Antibody mutations against a VRR-NUC domain protein

The antibody covers a patch of a VRR-NUC domain protein made of a helix, a neighbouring strand and part of another helix near the chain's end. Every structure here is predicted, and every binding outcome is inferred from those structures without any measurement.

Target: MAAQISALISEARLQQDIFTKHWNCYPDERKLLFSVNNNSHNKVKGAMMKSIGVVSGVSDLIYLNPRTVKPQFIELKIESGTQQDHQKDWQQLIESIGFDYYIARSVEDFNEITGLNIK

Starting antibody variable domains: VH: EVQLVESGGGLVQPGGSLKLSCAASGFTFKLEQLHWVRQASGKGLEWVGRIRNKFNGLATAYAASMRGRLTISRDDSKNTAFLQMNSLKSDDTAMYYCVINLDPTLGQWGQGTLVTVSS VL: DIVMTQSPLSLSVTPGEPASISCRSSQSLVYYDEYNLLEWYLQKPGQSPQPLIYLASNRVSGVPDRFSGSGSGTDFTLKIIRVEAEDAGTYYCMQTLNAPRTFGQGTRLEIK

The two are predicted to dock like this:
């Protein structure tokens, strides 16, 4: 039963679930969790996409953690999902500068990463 | 305050095994990547391996000289990482450090634990 | 594995004089067409190593500005414009482009 339900959850549904629960559970933090419009599935349109600030591989969510005063970059994947090469590249870059990157596969993962308790 | 304390070093015969521990405190251990680095007496530093956090798949990587002979693991409930070493050779004699990334480098080192492989 | 080669392996410098340490990699350390994934560390006598420079040229917070890193691709340099007694120790470069991460063999700096 639980494994069956987990296998049916898509990344988009997971993202919606996390965002909605956070919105409802933490009204004072609503502007601190947000998504990035990521063109990870598009072939790069070269200079045009770059000229408006689109960066390939940026994580799905950013959480500005008010307790640590640090951003957390959170990529969402379903059980079978893997990182794309441009996501791995971006992860390596931001970690080399000292920023944190995590892959969350559930609401439980999100709560452990952020220290929140969304339900 | 951030602390890393290695233990489990000692004298062991060639072909033997040894398990080192790294006890961590003063930070959120479960969110950090942990490395092992060694230094033979009067010699340079050698990176041994690392383990990522569970939100990056607990992914491990090892130096070629140690591949197949060691396993890095972690127990986040005890804030502890481990280095299991097997089939030890005399040239494995070294000080072994556990190290975490700390913005953006290998910024926090323990004091080390000495491993001596000798007949 | 990427091989890191330092030179000189040892140098002795009068206080107040400059020091220069070279590091060469067996392949380019350029990542994402822009970033050189090379770090410098100092190990003072009897201490654990401490980071000095990341991304070839950026000083770690708290590192004095007399330390500077430069270079790109396969050739990198650490310079100390006026050596002080506390700078004595062994300097290591390390590449972070590929696992396994690899150190240079070290450069021992002595103060005359």
């Amino acid at each position: 039963m639980a494994a069956q339900i987990s296998a049916l959850i898509s990344e988009a549904r997971l993202q919606q679930d996390i965002f909605t629960k956070h919105w409802n559970c933490y009204p004072d933090e609503r502007k601190l969790l947000f998504s990035v419009n990521n063109n990870s599935h598009n072939k790069v349109k070269g200079a045009m996409m770059k000229s408006i600030g689109v960066v390939s591989g940026v994580s799905d969510l950013i959480y500005l953690n008010p307790r640590t005063v640090k951003p957390q970059f959170i990529e969402l994947k379903i059980e079978s999902g893997t990182q794309q090469d441009h996501q791995k590249d971006w992860q390596q870059l931001i970690e080399s500068i000292g920023f944190d990157y995590y892959i969350a596969r559930s609401v439980e993962d999100f709560n452990e990463i952020t220290g929140l308790n969304i339900k | 305050e951030v602390q890393l304390v290695e233990s489990g070093g000692g004298l062991v015969q060639p072909g033997g095994s040894l398990k080192l521990s790294c006890a961590a405190s003063g930070f959120t251990f479960k969110l950090e990547q942990l490395h092992w680095v060694r230094q033979a007496s009067g010699k340079g530093l050698e990176w041994v391996g690392r383990i990522r956090n569970k939100f990056n798949g607990l992914a491990t990587a090892y130096a070629a000289s140690m591949r197949g002979r060691l396993t890095i693991s972690r127990d986040d409930s005890k804030n502890t990482a481990f280095l299991q070493m097997n089939s030890l050779k005399s040239d494995d004699t070294a000080m072994y450090y556990c190290v975490i990334n700390l913005d953006p480098t290998l910024g926090q080192w323990g004091q080390g634990t000495l491993v001596t492989v000798s007949s | 594995d990427i091989v890191m080669t330092q030179s000189p392996l040892s140098l002795s410098v009068t206080p107040g004089e400059p020091a220069s340490i070279s590091c060469r990699s067996s392949q380019s350390l350029v990542y994402y067409d822009e970033y050189n994934l090379l770090e410098w560390y100092l190990q003072k006598p009897g201490q654990s190593p401490q980071p000095l420079i990341y991304l070839a040229s950026n000083r770690v917070s708290g590192v004095p500005d007399r330390f500077s890193g430069s270079g790109s691709g396969t050739d990198f340099t650490l310079k100390i414009i006026r050596v002080e007694a506390e700078d004595a120790g062994t300097y290591y470069c390390m590449q972070t482009l590929n696992a396994p991460r690899t150190f240079g063999q070290g450069t021992r700096l002595e103060i005359k």

Numbering runs sequentially along each chain, rather than by an antibody scheme. Each design is compared with the parent sequence, the best so far, which changes only where stated.

Heavy-chain Phe55 packs against the target's Tyr102, Asp109, Glu112 and Ile113, with a backbone hydrogen bond to Ile103. Light-chain Tyr31 hydrogen-bonds to target Asp89 and rests on it and Gln92. Is the design with heavy-chain F55P and light-chain Y31A predicted to be weaker or stronger?

Result: Much weaker in prediction, with no reliable placement on the target. Both aromatic rings are gone, and proline cannot donate a backbone hydrogen bond, but the blame cannot be divided between the mutations.

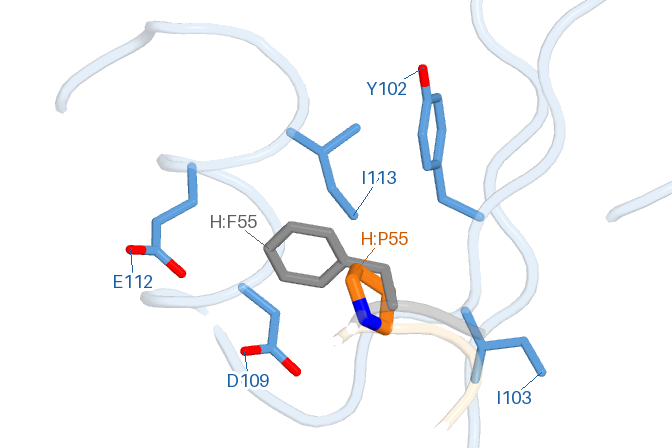
Heavy-chain F55P, overlaid on the parent's pose near target Tyr102, Ile103 and Ile113, with the old side chain gray, the new one orange and target residues blue. In every panel, a dashed line is a polar contact in that particular model; the discussion ignores those that don't recur across predictions.

Light-chain Y31S alone replaces that tyrosine on target Asp89 and Gln92. In which direction does predicted affinity shift?

Result: Downward; affinity likely drops, and the binding position becomes uncertain. Serine keeps a hydroxyl but is probably too small to cover this part of the helix.

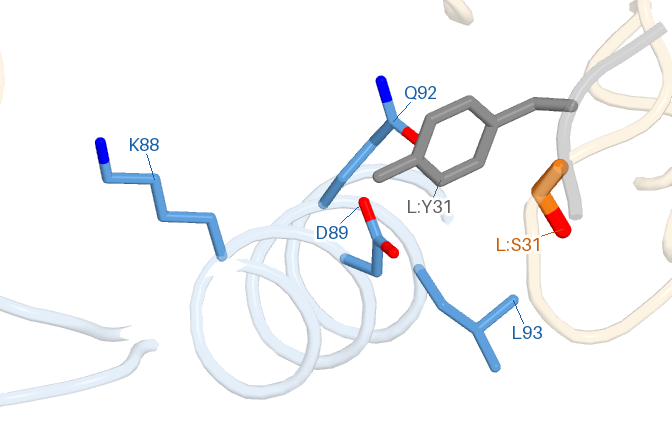
Light-chain Y31S beside target Asp89, Gln92 and Leu93.

Heavy-chain Lys54 forms a salt bridge with target Glu112. Does modelled binding drop with K54N?

Result: Yes, it is predicted to drop, and no dependable pose emerges. Asparagine is shorter and neutral, so the lost charge pairing is the likely cause.

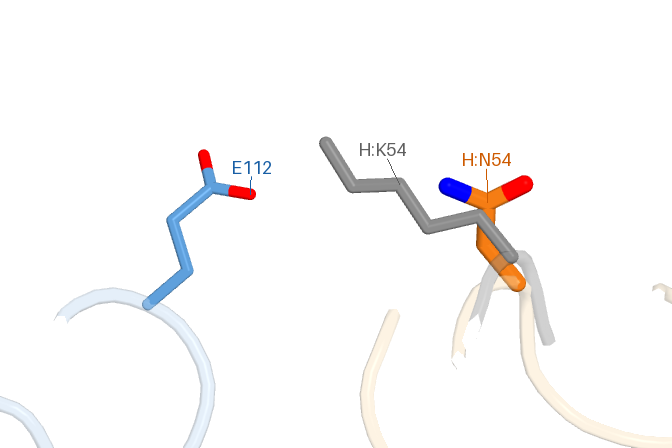
Heavy-chain K54N beside target Glu112.

Heavy-chain Leu31, in CDR-H1, lies against target Tyr102. How does the L31I design fare against the parent sequence?

Result: It fares worse in prediction and cannot be placed with confidence. Isoleucine is just as nonpolar but branches nearer the backbone, which suggests that shape matters here.

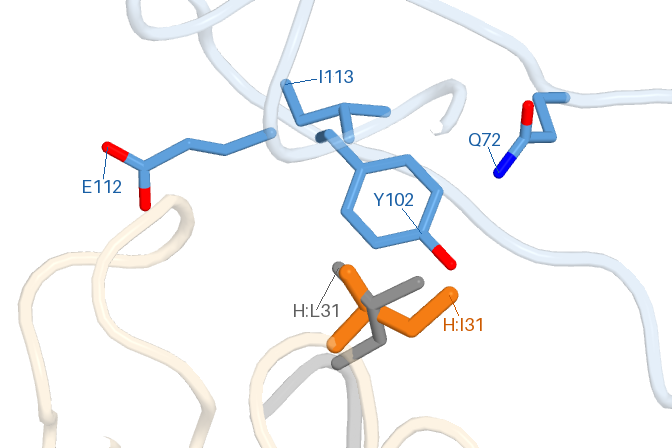
Heavy-chain L31I near target Tyr102 and Ile113.

Heavy-chain Gln33 has no lasting contact with the target. Does the Q33E design bind more tightly than the parent sequence?

Result: Yes, more tightly, by prediction, and Q33E is carried forward. Glu33 makes no lasting contact either. Elsewhere, heavy-chain Leu31 gains packing on target Ile113, heavy-chain Pro104 on Gly98 and light-chain Tyr35 on Ile97, while light-chain Tyr31 loses its packing and side-chain hydrogen bond with Asp89. The effect seems indirect, and the contacts do not reveal its cause.

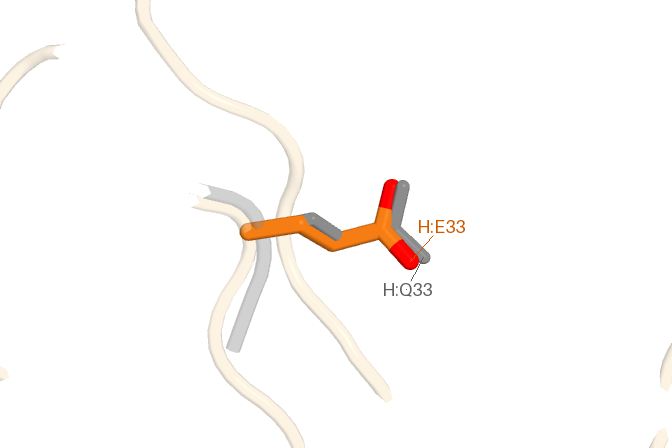
Heavy-chain Q33E, with no target residue close enough to draw.

Light-chain Tyr35 leans on target Leu93 and Ile97. Is predicted binding weaker or stronger with Y35A?

Result: Neither, to any clear degree. Alanine gives up those contacts, so the ring appears dispensable.

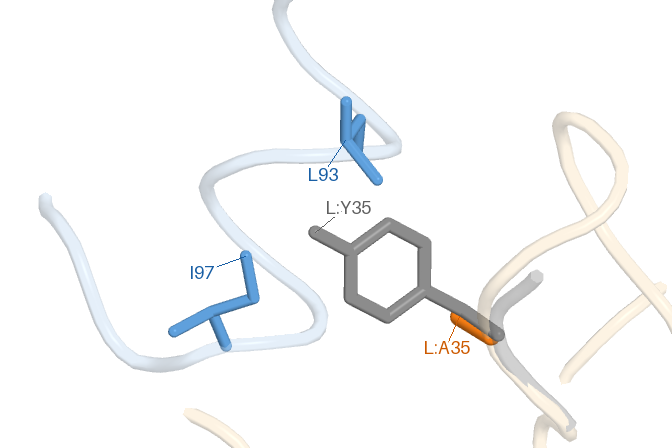
Light-chain Y35A near target Leu93 and Ile97.

Light-chain Tyr32 sits against target Asp89 and Leu93. Which way does Y32F move predicted affinity?

Result: In neither direction; affinity is likely about unchanged. Phenylalanine touches the same residues, suggesting that the hydroxyl adds little in this parent.

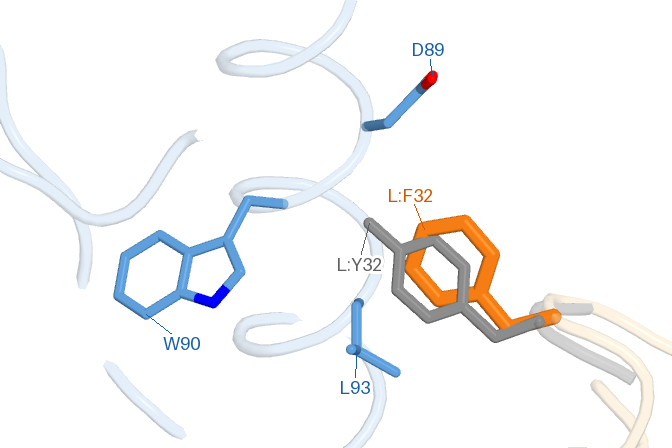
Light-chain Y32F beside target Asp89, Trp90 and Leu93.

Light-chain Tyr31 now hydrogen-bonds to the backbone of target Asp89 and packs against Gln92 and Leu93. Does modelled binding drop with Y31L?

Result: No, it is predicted to climb, and Y31L joins the parent sequence. Leucine keeps the packing without the hydrogen bond. In the light chain, Tyr32 gains a hydrogen bond to the backbone of target Trp90, Leu37 packs against Gln92, and the Thr96 backbone bonds to Gln92, though Tyr35 leaves Ile97. Leucine probably supplies the nonpolar bulk that serine lacks while letting its neighbours settle onto the helix.

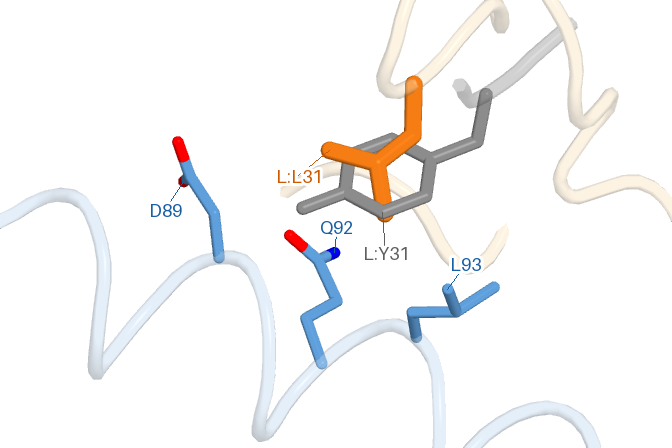
Light-chain Y31L beside target Asp89, Gln92 and Leu93.

Heavy-chain Phe55 still nestles among target Tyr102, Asp109, Glu112 and Ile113, its backbone bonded to Ile103. How does the F55K design compare with the parent sequence?

Result: It fares far worse in prediction, with no trustworthy pose. Despite the nearby acids, a flexible, charged lysine seems a poor substitute for a ring against Tyr102 and Ile113.

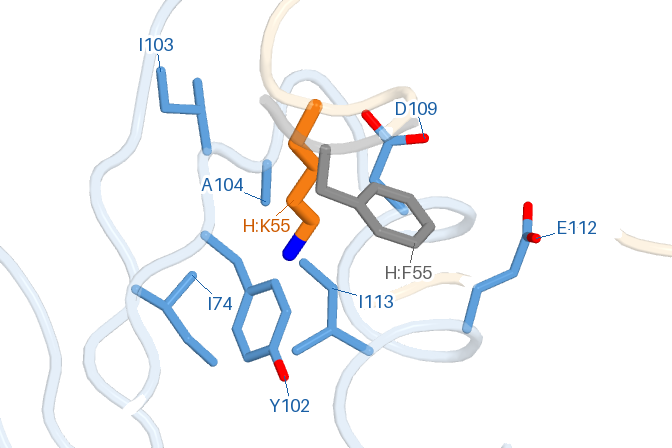
Heavy-chain F55K, overlaid on the parent's pose among target Tyr102, Asp109, Glu112 and Ile113.

Light-chain Tyr54, a framework residue, only grazes target Ser96 and Ile97. Does Y54N make binding tighter?

Result: No, predicted binding is about as tight. Asparagine hydrogen-bonds to the Ser96 backbone, but such a peripheral bond may merely replace one with water.

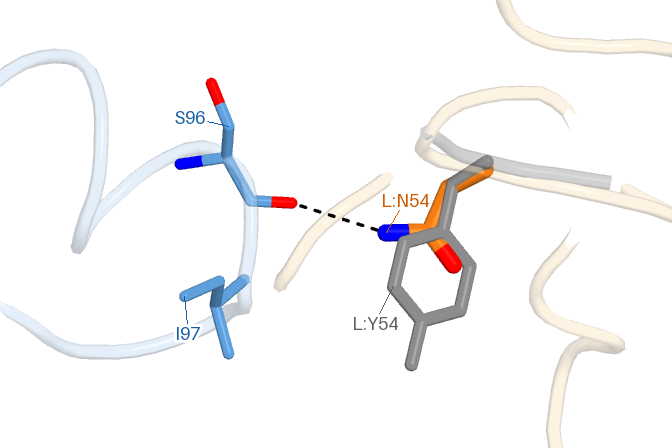
Light-chain Y54N beside target Ser96 and Ile97.

Heavy-chain Leu31 now rests on both Tyr102 and Ile113 of the target. Is the L31R design predicted to be weaker or stronger?

Result: Much weaker, as modelled. Arginine keeps the Tyr102 contact and hydrogen-bonds to the backbones of Glu112 and Ile113, but no longer packs against Ile113. Heavy-chain Glu33 also comes close to the like-charged target Glu95. The new bonds probably fail to make up for the lost nonpolar fit and this repulsion.

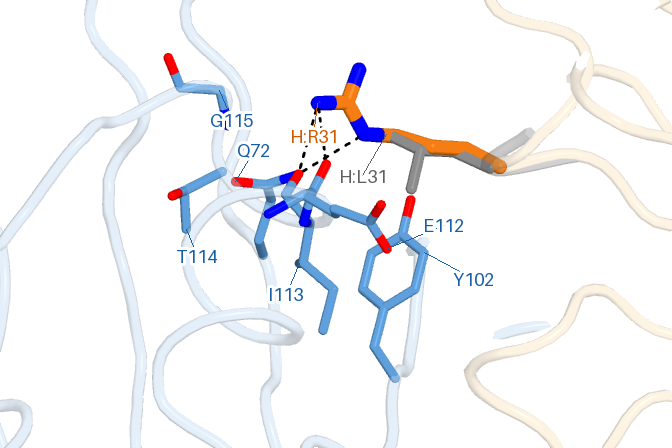
Heavy-chain L31R beside target Tyr102, Glu112 and Ile113.

Heavy-chain Asn53 also lies against target Tyr102. In which direction does N53S shift predicted affinity?

Result: Neither; affinity likely stays about level. Serine hardly reaches Tyr102, but the backbone of heavy-chain Leu31 gains a hydrogen bond to that residue, perhaps compensating.

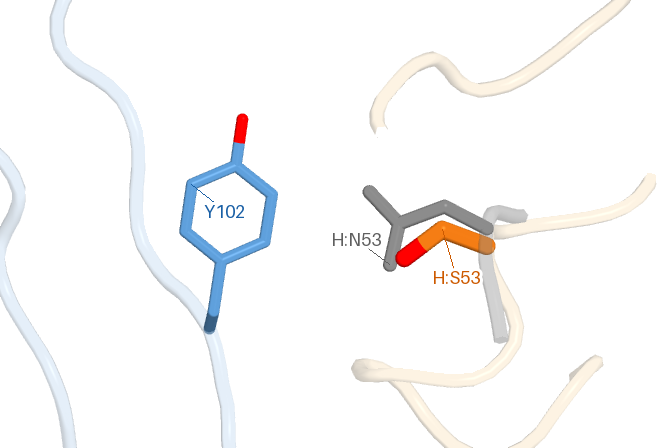
Heavy-chain N53S beside target Tyr102.

In CDR-H3, heavy-chain Asp103 pairs with target Lys70 in the starting design but now only brushes Lys70 and Gly98, while heavy-chain Pro104 packs against Ser96, Ile97 and Gly98. Does modelled binding drop with D103G and P104A together?

Result: No, it is predicted to climb, and both mutations are carried forward. Gly103 skims Gly98, and Ala104 keeps only the Ile97 contact. A smaller, more flexible loop may sit more easily at the helix's end, but the contacts do not explain the gain, and neither mutation can be credited alone.

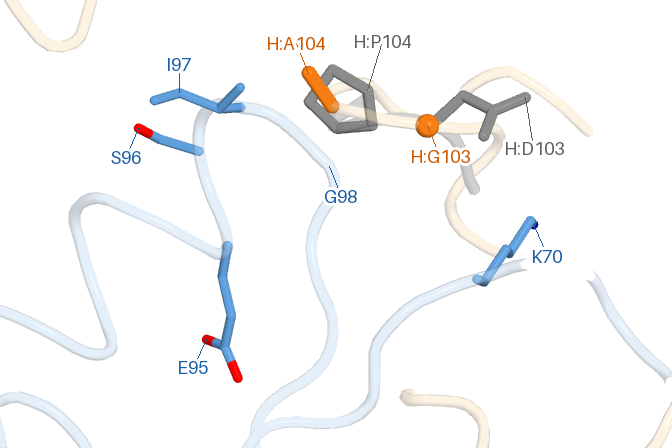
Heavy-chain D103G and P104A near target Lys70, Ser96, Ile97 and Gly98.

Heavy-chain Leu31 touches target Tyr102 and Ile113, and heavy-chain Asn53 touches Tyr102. How does the design with L31M and N53L fare against the parent sequence?

Result: It fares far worse in prediction. Both new side chains keep the same partners, so the contacts offer no explanation, and either mutation or both could be responsible.

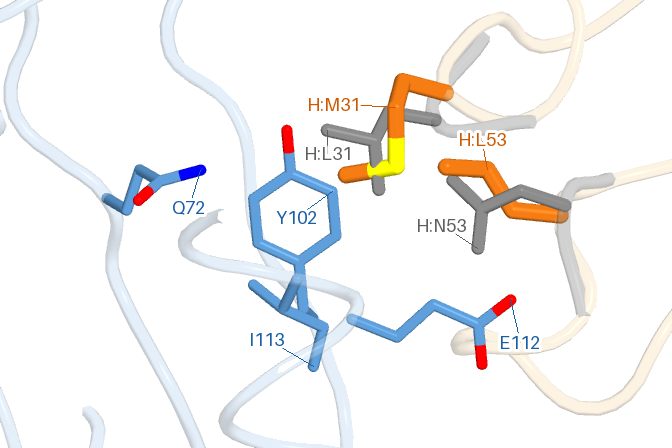
Heavy-chain L31M and N53L near target Tyr102 and Ile113.

Heavy-chain Lys30 now forms a salt bridge with target Glu112. Does the K30R design bind more tightly than the parent sequence?

Result: No, about as tightly, by prediction. Arginine hydrogen-bonds to the Glu112 backbone instead, apparently an even trade that retains a positive charge near the acid.

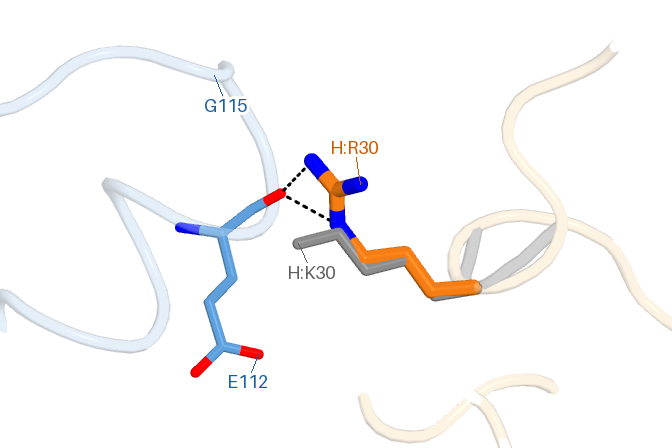
Heavy-chain K30R near target Glu112 and Gly115.

Light-chain Pro100, in CDR-L3, makes no consistent contact with the target. Is predicted binding weaker or stronger with P100V?

Result: Neither, as modelled. Valine also stays clear of the target, which probably accounts for the tolerance.

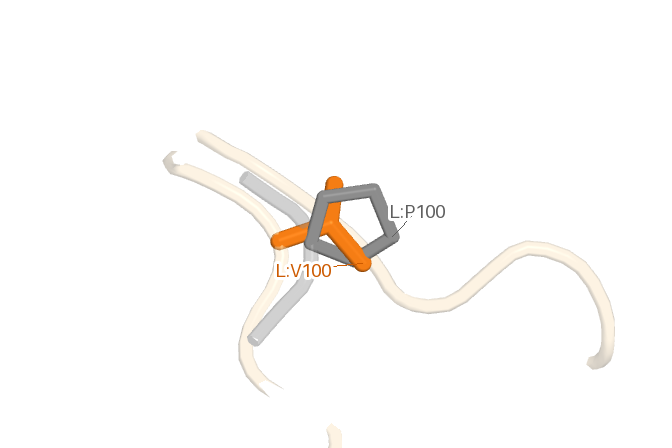
Light-chain P100V, with no target residue near enough to show.

Light-chain Leu55 now has only glancing contact with target Ser96 and Ile97. Which way does L55I move predicted affinity?

Result: Neither way; affinity is likely much the same. Isoleucine packs against both residues, and light-chain Tyr54 settles on Ile97, but added contact at this edge seems to count for little.

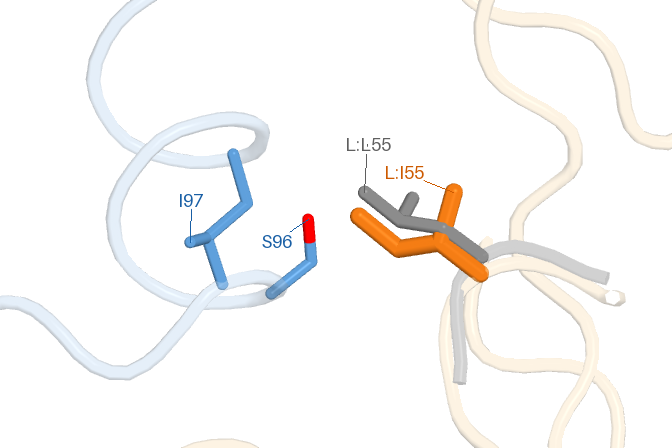
Light-chain L55I beside target Ser96 and Ile97.

The best design overall carries heavy-chain Q33E, D103G and P104A with light-chain Y31L. It is predicted to bind far better than the starting design, and its interface is modelled with confidence.

Final antibody: VH: EVQLVESGGGLVQPGGSLKLSCAASGFTFKLEELHWVRQASGKGLEWVGRIRNKFNGLATAYAASMRGRLTISRDDSKNTAFLQMNSLKSDDTAMYYCVINLGATLGQWGQGTLVTVSS VL: DIVMTQSPLSLSVTPGEPASISCRSSQSLVLYDEYNLLEWYLQKPGQSPQPLIYLASNRVSGVPDRFSGSGSGTDFTLKIIRVEAEDAGTYYCMQTLNAPRTFGQGTRLEIK

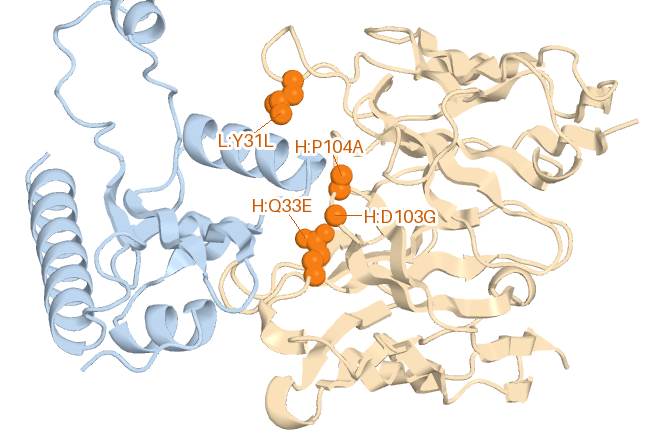
The whole final complex, with the target pale blue, the binder pale orange and side chains that differ from the start as orange spheres.

Against target Tyr102 and Ile113, the predictions favor an aromatic ring at heavy-chain position 55 and leucine at heavy-chain position 31. Lysine at the first and arginine or isoleucine at the second are best avoided, as is the pairing of heavy-chain L31M with N53L. Target Glu112 appears to want a positive partner at heavy-chain position 54. Heavy-chain Arg52 pairs with target Glu95, and heavy-chain Asn56 bonds to Gln91 and the Tyr101 backbone, though neither binder residue is tested by mutation.

Along the target helix, the predictions favor a medium-sized nonpolar side chain at light-chain position 31, covering Gln92 and Leu93, and disfavor a small polar one. They also favor the small heavy-chain pair Gly103 and Ala104 near target Ile97 and Gly98, and heavy-chain Glu33, which seems to act indirectly. Light-chain positions 35, 54, 55 and 100 tolerate the substitutions tried, and extra contacts around target Ser96 and Ile97 bring no clear predicted gain.